Q: The target is a bacterial acylphosphatase: MSKENLKHLTVKIYGRVQGINFRSSAREEAENLNIKGFVRNERDDSVLIEAEGTKENLEELLAWCKKGPLRAEVERVEIEEKDIVGYKNFEIQYS

The starting nanobody, numbered sequentially along its chain, is: EVQLVESGGGVVQPGGSLRLSCVASRIDISNHIMAWYRQTPGNQRDWLATIVSPDFIAYADSVKGRFTVSRDNAKNTVYLQMNSLRPEDTALYYCRDDSHGYWGQGTLVTVSS

The two are predicted to dock like this:
């Protein structure tokens, strides 16, 4: 196992994505994938995810984010790669 | 004005191959996160693949092993190589700049005998 494979993605998710348990579903997915970071609703109606994990696990999380939970209608996703921050868990933040 | 223009769609038999191109103008996409989607009438756009970086490319399960994304920075272009095509791959295919949220106009792929 190589620690050099850890990466950080910032993912901003637009569409019908708030008020439908997106954040709790994202935490469940992140925990299953051993991804650290947080998820938050944004004032512009988007959902923000900061995610740190292996490339393989982040690929799975990103694939999930493109669809979202059953009631979501994900219209677009904006993605940025950033430097590692070092999150210890995956949290839901309430702004 | 930024434009993404897809091309390379057409009619192909099942089992065949096509290579789609997405050429950007008025924006340098060489370090952008780029994606491919497809859409059938009456349905939402389905995500297919995203290239984050040369060694970080994600694919939807429905296309893994059959579709490959690549990039040619000298031509400001992203490609989708589609192999082993099936009738259910018939759709309008879109390129998207995930870094900036721009969409292309789409190129039609029809897989039929």
């Amino acid at each position: 196992m190589s620690k050099e494979n850890l990466k950080h993605l910032t993912v901003k998710i637009y569409g019908r994505v708030q008020g439908i348990n997106f954040r709790s579903s994202a935490r469940e997915e992140a925990e299953n994938l051993n991804i650290k970071g947080f998820v938050r609703n944004e004032r512009d109606d988007s959902v923000l995810i900061e995610a740190e994990g292996t490339k393989e696990n982040l690929e799975e999380l990103l694939a999930w984010c493109k669809k979202g939970p059953l009631r979501a209608e994900v219209e677009r996703v904006e993605i940025e790669e950033k430097d590692i921050v070092g999150y210890k868990n995956f949290e839901i933040q309430y702004s | 004005e930024v434009q993404l223009v897809e091309s390379g769609g057409g009619v192909v038999q099942p089992g065949g191959s096509l290579r789609l191109s997405c050429v950007a103008s008025r924006i340098d996409i060489s370090n952008h996160i780029m994606a491919w989607y497809r859409q059938t009438p009456g349905n939402q756009r389905d995500w297919l693949a995203t290239i984050v970086s040369p060694d970080f490319i994600a694919y939807a399960d429905s296309v893994k092993g059959r579709f490959t994304v690549s990039r040619d920075n000298a031509k400001n272009t992203v490609y989708l190589q589609m192999n082993s095509l099936r009738p259910e791959d018939t759709a309008l295919y879109y390129c998207r700049d995930d870094s900036h949220g721009y969409w292309g106009q789409g190129t039609l792929v029809t897989v039929s005998s």

A: Every structure and binding outcome here is computed, with nothing measured.

Q: What is your verdict on I33H/A35W/R96M as a first step?

A: Unfavourable; predicted binding goes down. The binder's I33 originally rests on target I79, A35 grazes target K66, and R96 lies against the like-charged target R76. The variant cannot be placed reliably. Tryptophan may crowd a spot that suits alanine, but the three effects can't be separated.

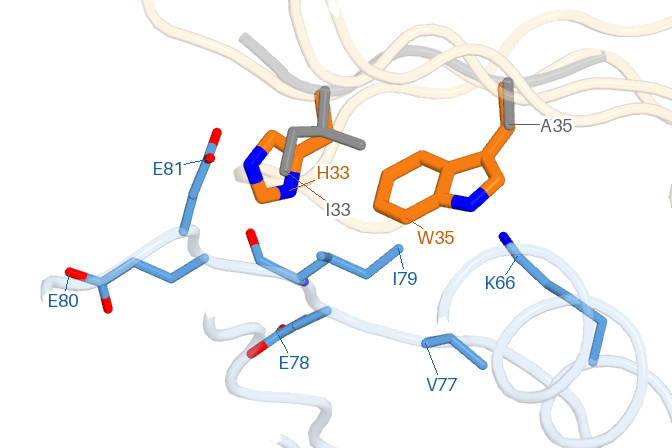
I33H/A35W overlaid on the earlier pose near target K66 and I79, with old side chains gray, new ones orange and target residues blue. These views use one predicted model apiece and draw its polar contacts as dashes; the description keeps to bonds found in a majority of the models.

Q: Would F56H/I57H/R96Q tighten or loosen the grip?

A: Loosen it, in the model. The binder's F56, in CDR2, nestles among target L9, K55, L58 and E59, and no convincing pose survives the edits. Polar histidine may be a poor match for those leucines.

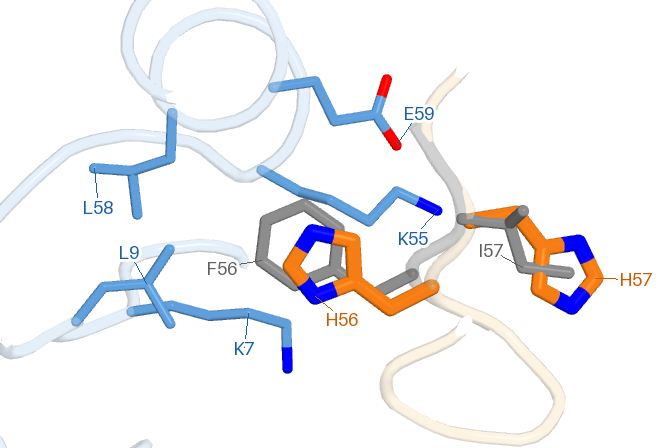
F56H/I57H overlaid on the earlier pose near target L9, L58 and E59.

Q: Does F56L/I57G/R96K hurt binding?

A: No, predicted binding is essentially unchanged. In a shifted pose, the smaller L56 keeps target L9 and E59 but gives up K55 and L58. The binder's G57 backbone hydrogen-bonds to target E59, and K96 leaves target R76 to bond with the E75 backbone, perhaps compensating. The start remains the working design.

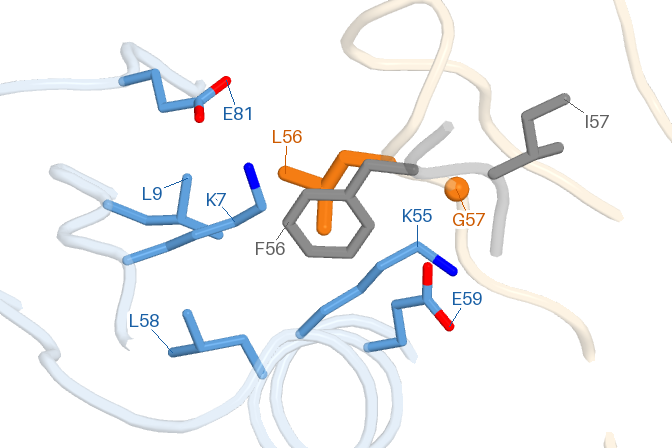
F56L/I57G beside target L9, K55, L58 and E59.

Q: Is I33F/I57K predicted to be the better binder?

A: No, predicted comparable, so it isn't kept. In CDR1, F33 extends the contact with target I79 to E78 and E80. K57 makes a backbone hydrogen bond to target E59, which I57 only brushed. The contacts don't explain why these additions bring no gain.

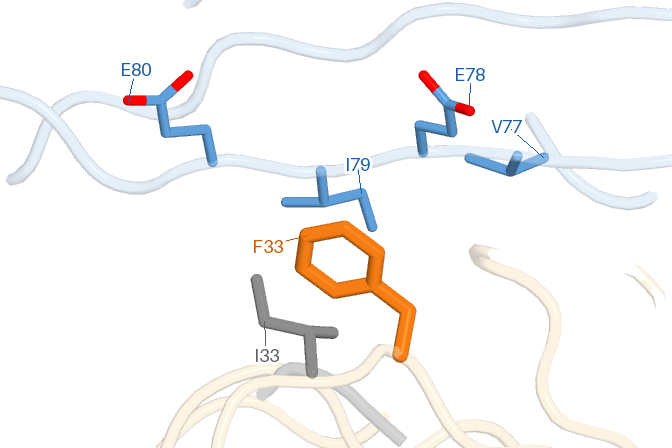
I33F beside target E78, I79 and E80.

Q: Is V52I/S99N worth synthesizing for tighter binding?

A: Yes, likely; it is predicted to bind better and becomes the working design. The binder's V52 only skims the target, whereas the longer I52 settles against its L9 and I79, plausibly filling hydrophobic space. N99 loses serine's faint touch on I79. Binder T50 also meets I79, and R96 gains a salt bridge to target E78 while D98 loses one to target K66. Neither edit is tested alone.

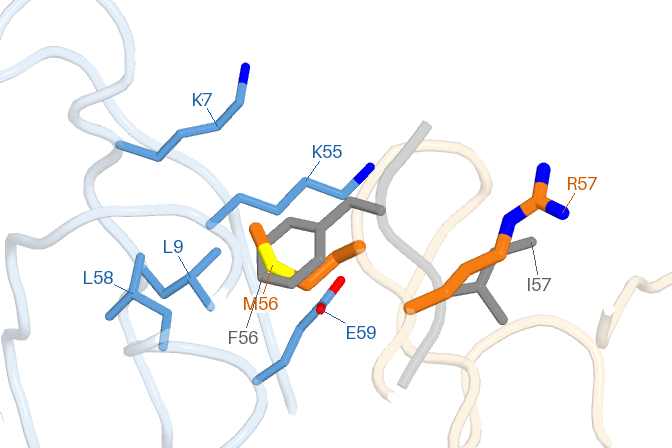
F56M/I57R beside target L9, K55, L58 and E59.

Q: Going back one step, to the variant made from the starting design just before V52I/S99N, does F56M/I57R/D98Q make a better or a worse binder?

A: A worse one than the start, by prediction, with no dependable pose. It removes the binder's F56 ring from target L9 and L58, puts arginine at the lightly engaged position 57, and takes away the charge that pairs D98 with target K66. Any of these could contribute.

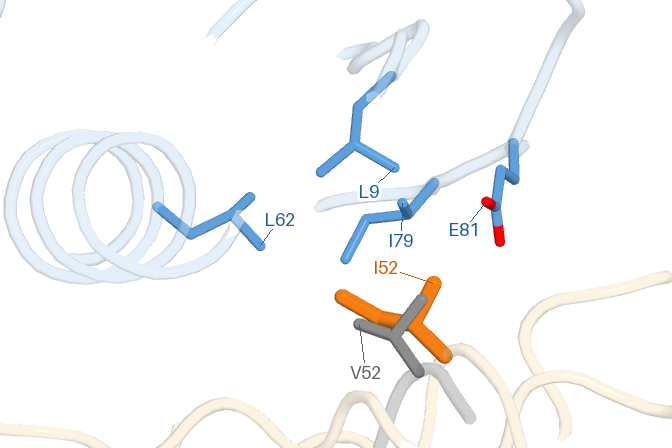
V52I beside target L9, L62, I79 and E81.

Q: With V52I/S99N in place, what is your verdict on I57K/A58I?

A: Unfavourable; computed binding falls and the pose becomes uncertain. Both original residues lightly touch target E59, and A58 also borders target L62. Since I57K was tolerated alongside I33F, crowding by the branched I58 is the likelier cause.

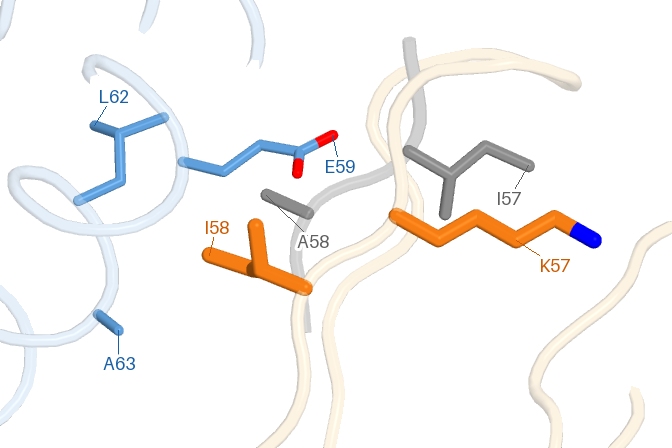
I57K/A58I beside target E59, L62 and A63.

Q: Would I33N/I52H tighten or loosen the grip?

A: Tighten it, the prediction says, and both edits carry forward. The pose shifts. Binder position 33 trades packing on target I79 and E80 for a hydrogen bond to the V77 backbone, a natural role for asparagine. H52 lies on target V77 and I79, where I52 met L9 and I79. The binder's F56 now reaches target L62 and I79, and its I57 backbone bonds to E59. Binder R96 leaves both target R76 and E78, and T50 leaves I79. The gain may come from this reseating as a whole.

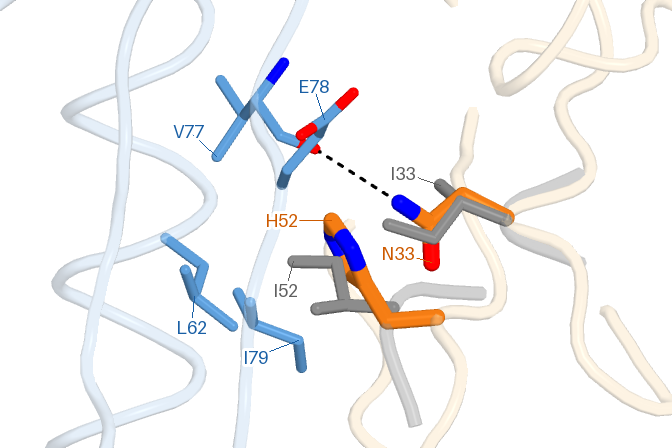
I33N/I52H near target L62, V77 and I79, with the old binder overlaid on the new pose.

Q: Does I57G/Y59H hurt binding?

A: Yes, it hurts predicted binding. G57 keeps the backbone bond to target E59, and H59 grazes target A63 as tyrosine did. However, binder F56 loses target L62 and I79, and binder K64 loses its salt bridge to target E60. New contacts with target E75, R76 and I79 apparently don't make up for that.

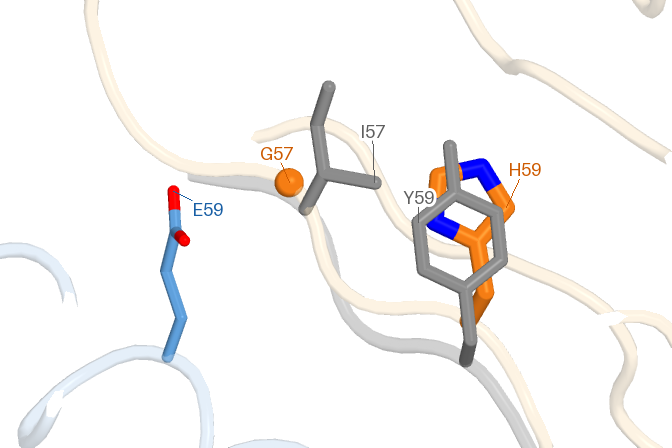
I57G/Y59H beside target E59.

Q: Is D55V/F56L predicted to be the better binder?

A: No, predicted far worse, with no reliable placement. The binder's D55 has a backbone hydrogen bond to target K55, and F56 sits in a pocket lined by target L9, L58, L62 and I79. Leucine was tolerated in an earlier pose, so either this pose depends more on the ring or D55V does the damage.

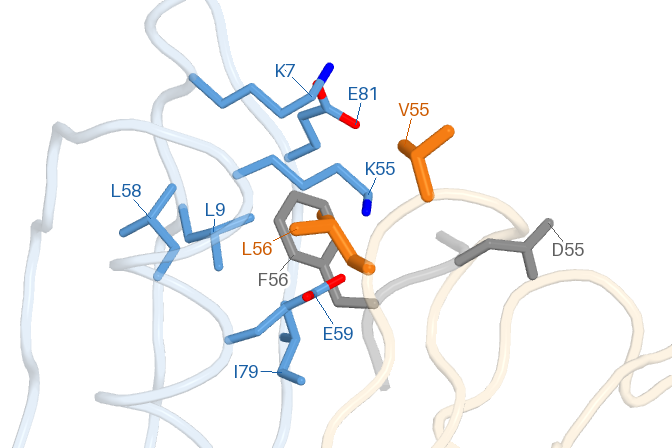
D55V/F56L beside target L9, K55, L58 and I79.

Q: Is H52F/P54I/D98N worth making if I want tighter binding?

A: Yes, likely; it is predicted to be far better and becomes the working design. F52 keeps histidine's contacts with target V77 and I79 and adds L62, a nonpolar patch that should suit phenylalanine. I54 stretches along target I79, E80 and E81, where proline met only I79. Binder D55 gains a salt bridge to target K55, while N98 drops a slight contact with target R76. The CDR2 edits look responsible, though neither is isolated.

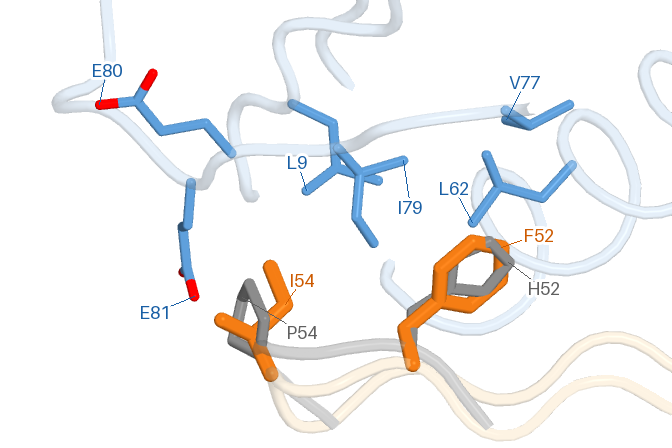
H52F/P54I beside target L62, V77, I79, E80 and E81.

Q: Does D55L/F56P/I57S make a better or a worse binder?

A: A far worse one in the model, which finds no trustworthy pose. L55 cannot form the salt bridge to target K55, and P56 takes the aromatic ring out of the pocket. Proline may also distort the neighbouring backbone that bonds to target E59.

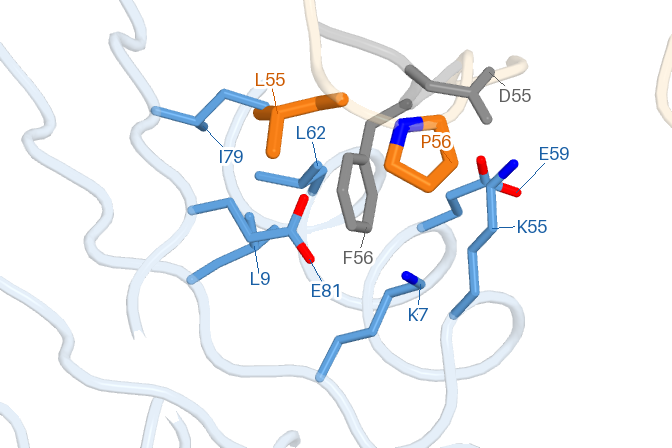
D55L/F56P overlaid on the earlier pose near target L9, K55, E59 and L62.

Q: How would you judge N31T/N99D?

A: Very unfavourable; predicted binding drops sharply and the pose is unresolved. Neither binder asparagine touches the target consistently, so the contacts don't explain this result.

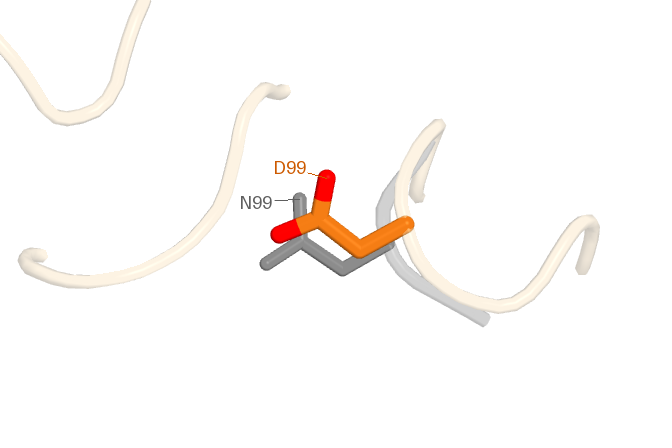
N99D overlaid on the earlier pose, with no target residue close enough to draw.

Q: Would F52E/D55Y/F56Y tighten or loosen the grip?

A: Loosen it greatly, by prediction, leaving no credible pose. E52 brings a charge to where phenylalanine covered target L62, V77 and I79. Y55 forfeits the salt bridge to target K55, and Y56 adds a hydroxyl to a ring in a largely nonpolar pocket. Each is a plausible cost.

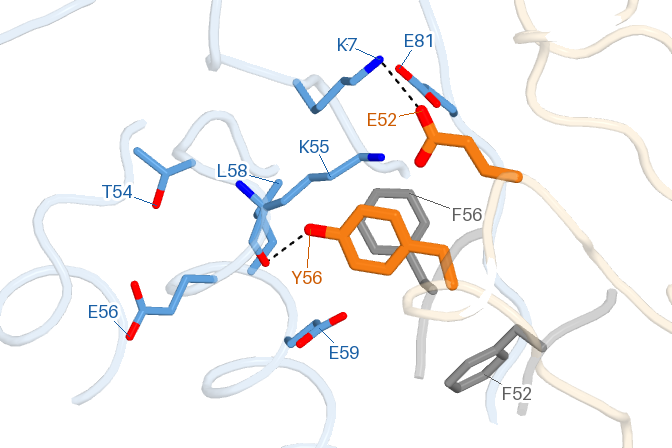
F52E/F56Y with target K7, K55, L58 and E59.

Q: Does F52I/I57K/N99D hurt binding?

A: Yes, predicted binding suffers badly, and the binder has no settled position. Isoleucine featured in an earlier gain over valine but may cover target L62, V77 and I79 less well than phenylalanine. K57 could in principle keep the backbone bond to target E59. N99D also appears in another large loss, so the cause is unclear.

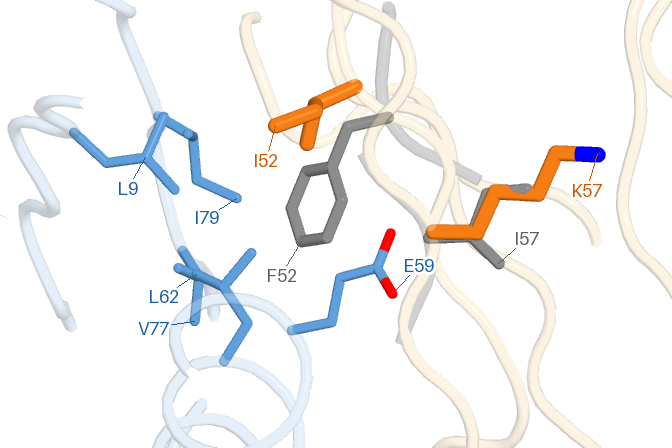
F52I/I57K beside target E59, L62, V77 and I79.

Q: Is F52V/Y59K predicted to be the better binder?

A: No, predicted far worse, without a clear pose. Valine is probably too short to span target L62, V77 and I79 as F52 does. The binder's Y59 only brushes target A63, but the earlier step that changed it also lost ground, so Y59K may contribute.

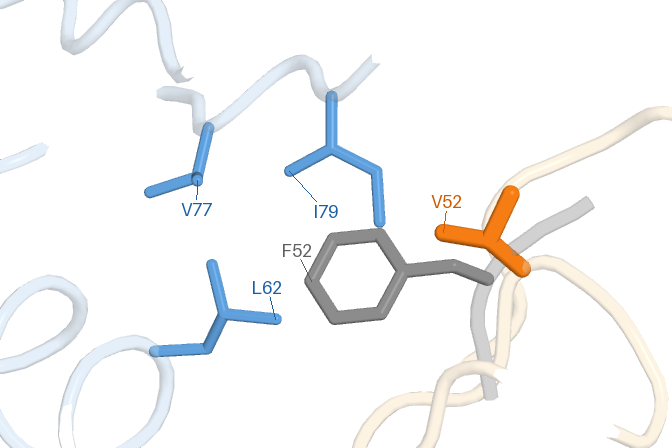
F52V overlaid on the earlier pose near target L62, V77 and I79.

Q: Which design ranks best overall?

A: The one carrying I33N/V52F/P54I/D98N/S99N, predicted to bind far better than the start and with a confidently modelled interface: EVQLVESGGGVVQPGGSLRLSCVASRIDISNHNMAWYRQTPGNQRDWLATIFSIDFIAYADSVKGRFTVSRDNAKNTVYLQMNSLRPEDTALYYCRDNNHGYWGQGTLVTVSS

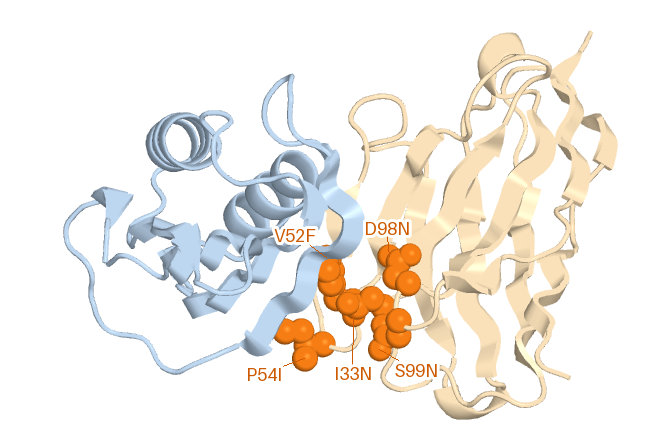
The whole final complex, with the target pale blue, the binder pale orange and side chains that differ from the start as orange spheres.

Q: What does this target want from a binder?

A: The predictions favour a hydrophobic CDR2 set between the target's helix and strands. That means phenylalanine at binder position 52 over target L62, V77 and I79, another at 56 among target L9, L58, L62 and I79, and isoleucine at 54 along target I79 to E81.

Polar contacts surround that core. Binder D55 pairs with target K55 and binder K64 with target E60, while the binder's I57 backbone and Y37 hydrogen-bond to target E59 and K66 respectively. Binder W47 and the small A58 rest against the helix around target A63.

The predictions argue against small or charged residues at binder position 52, replacing D55 or F56, and adding bulk at 58. They also suggest caution with Y59 edits and N99D, despite little direct contact there. All of these preferences are inferred from edits made in combination.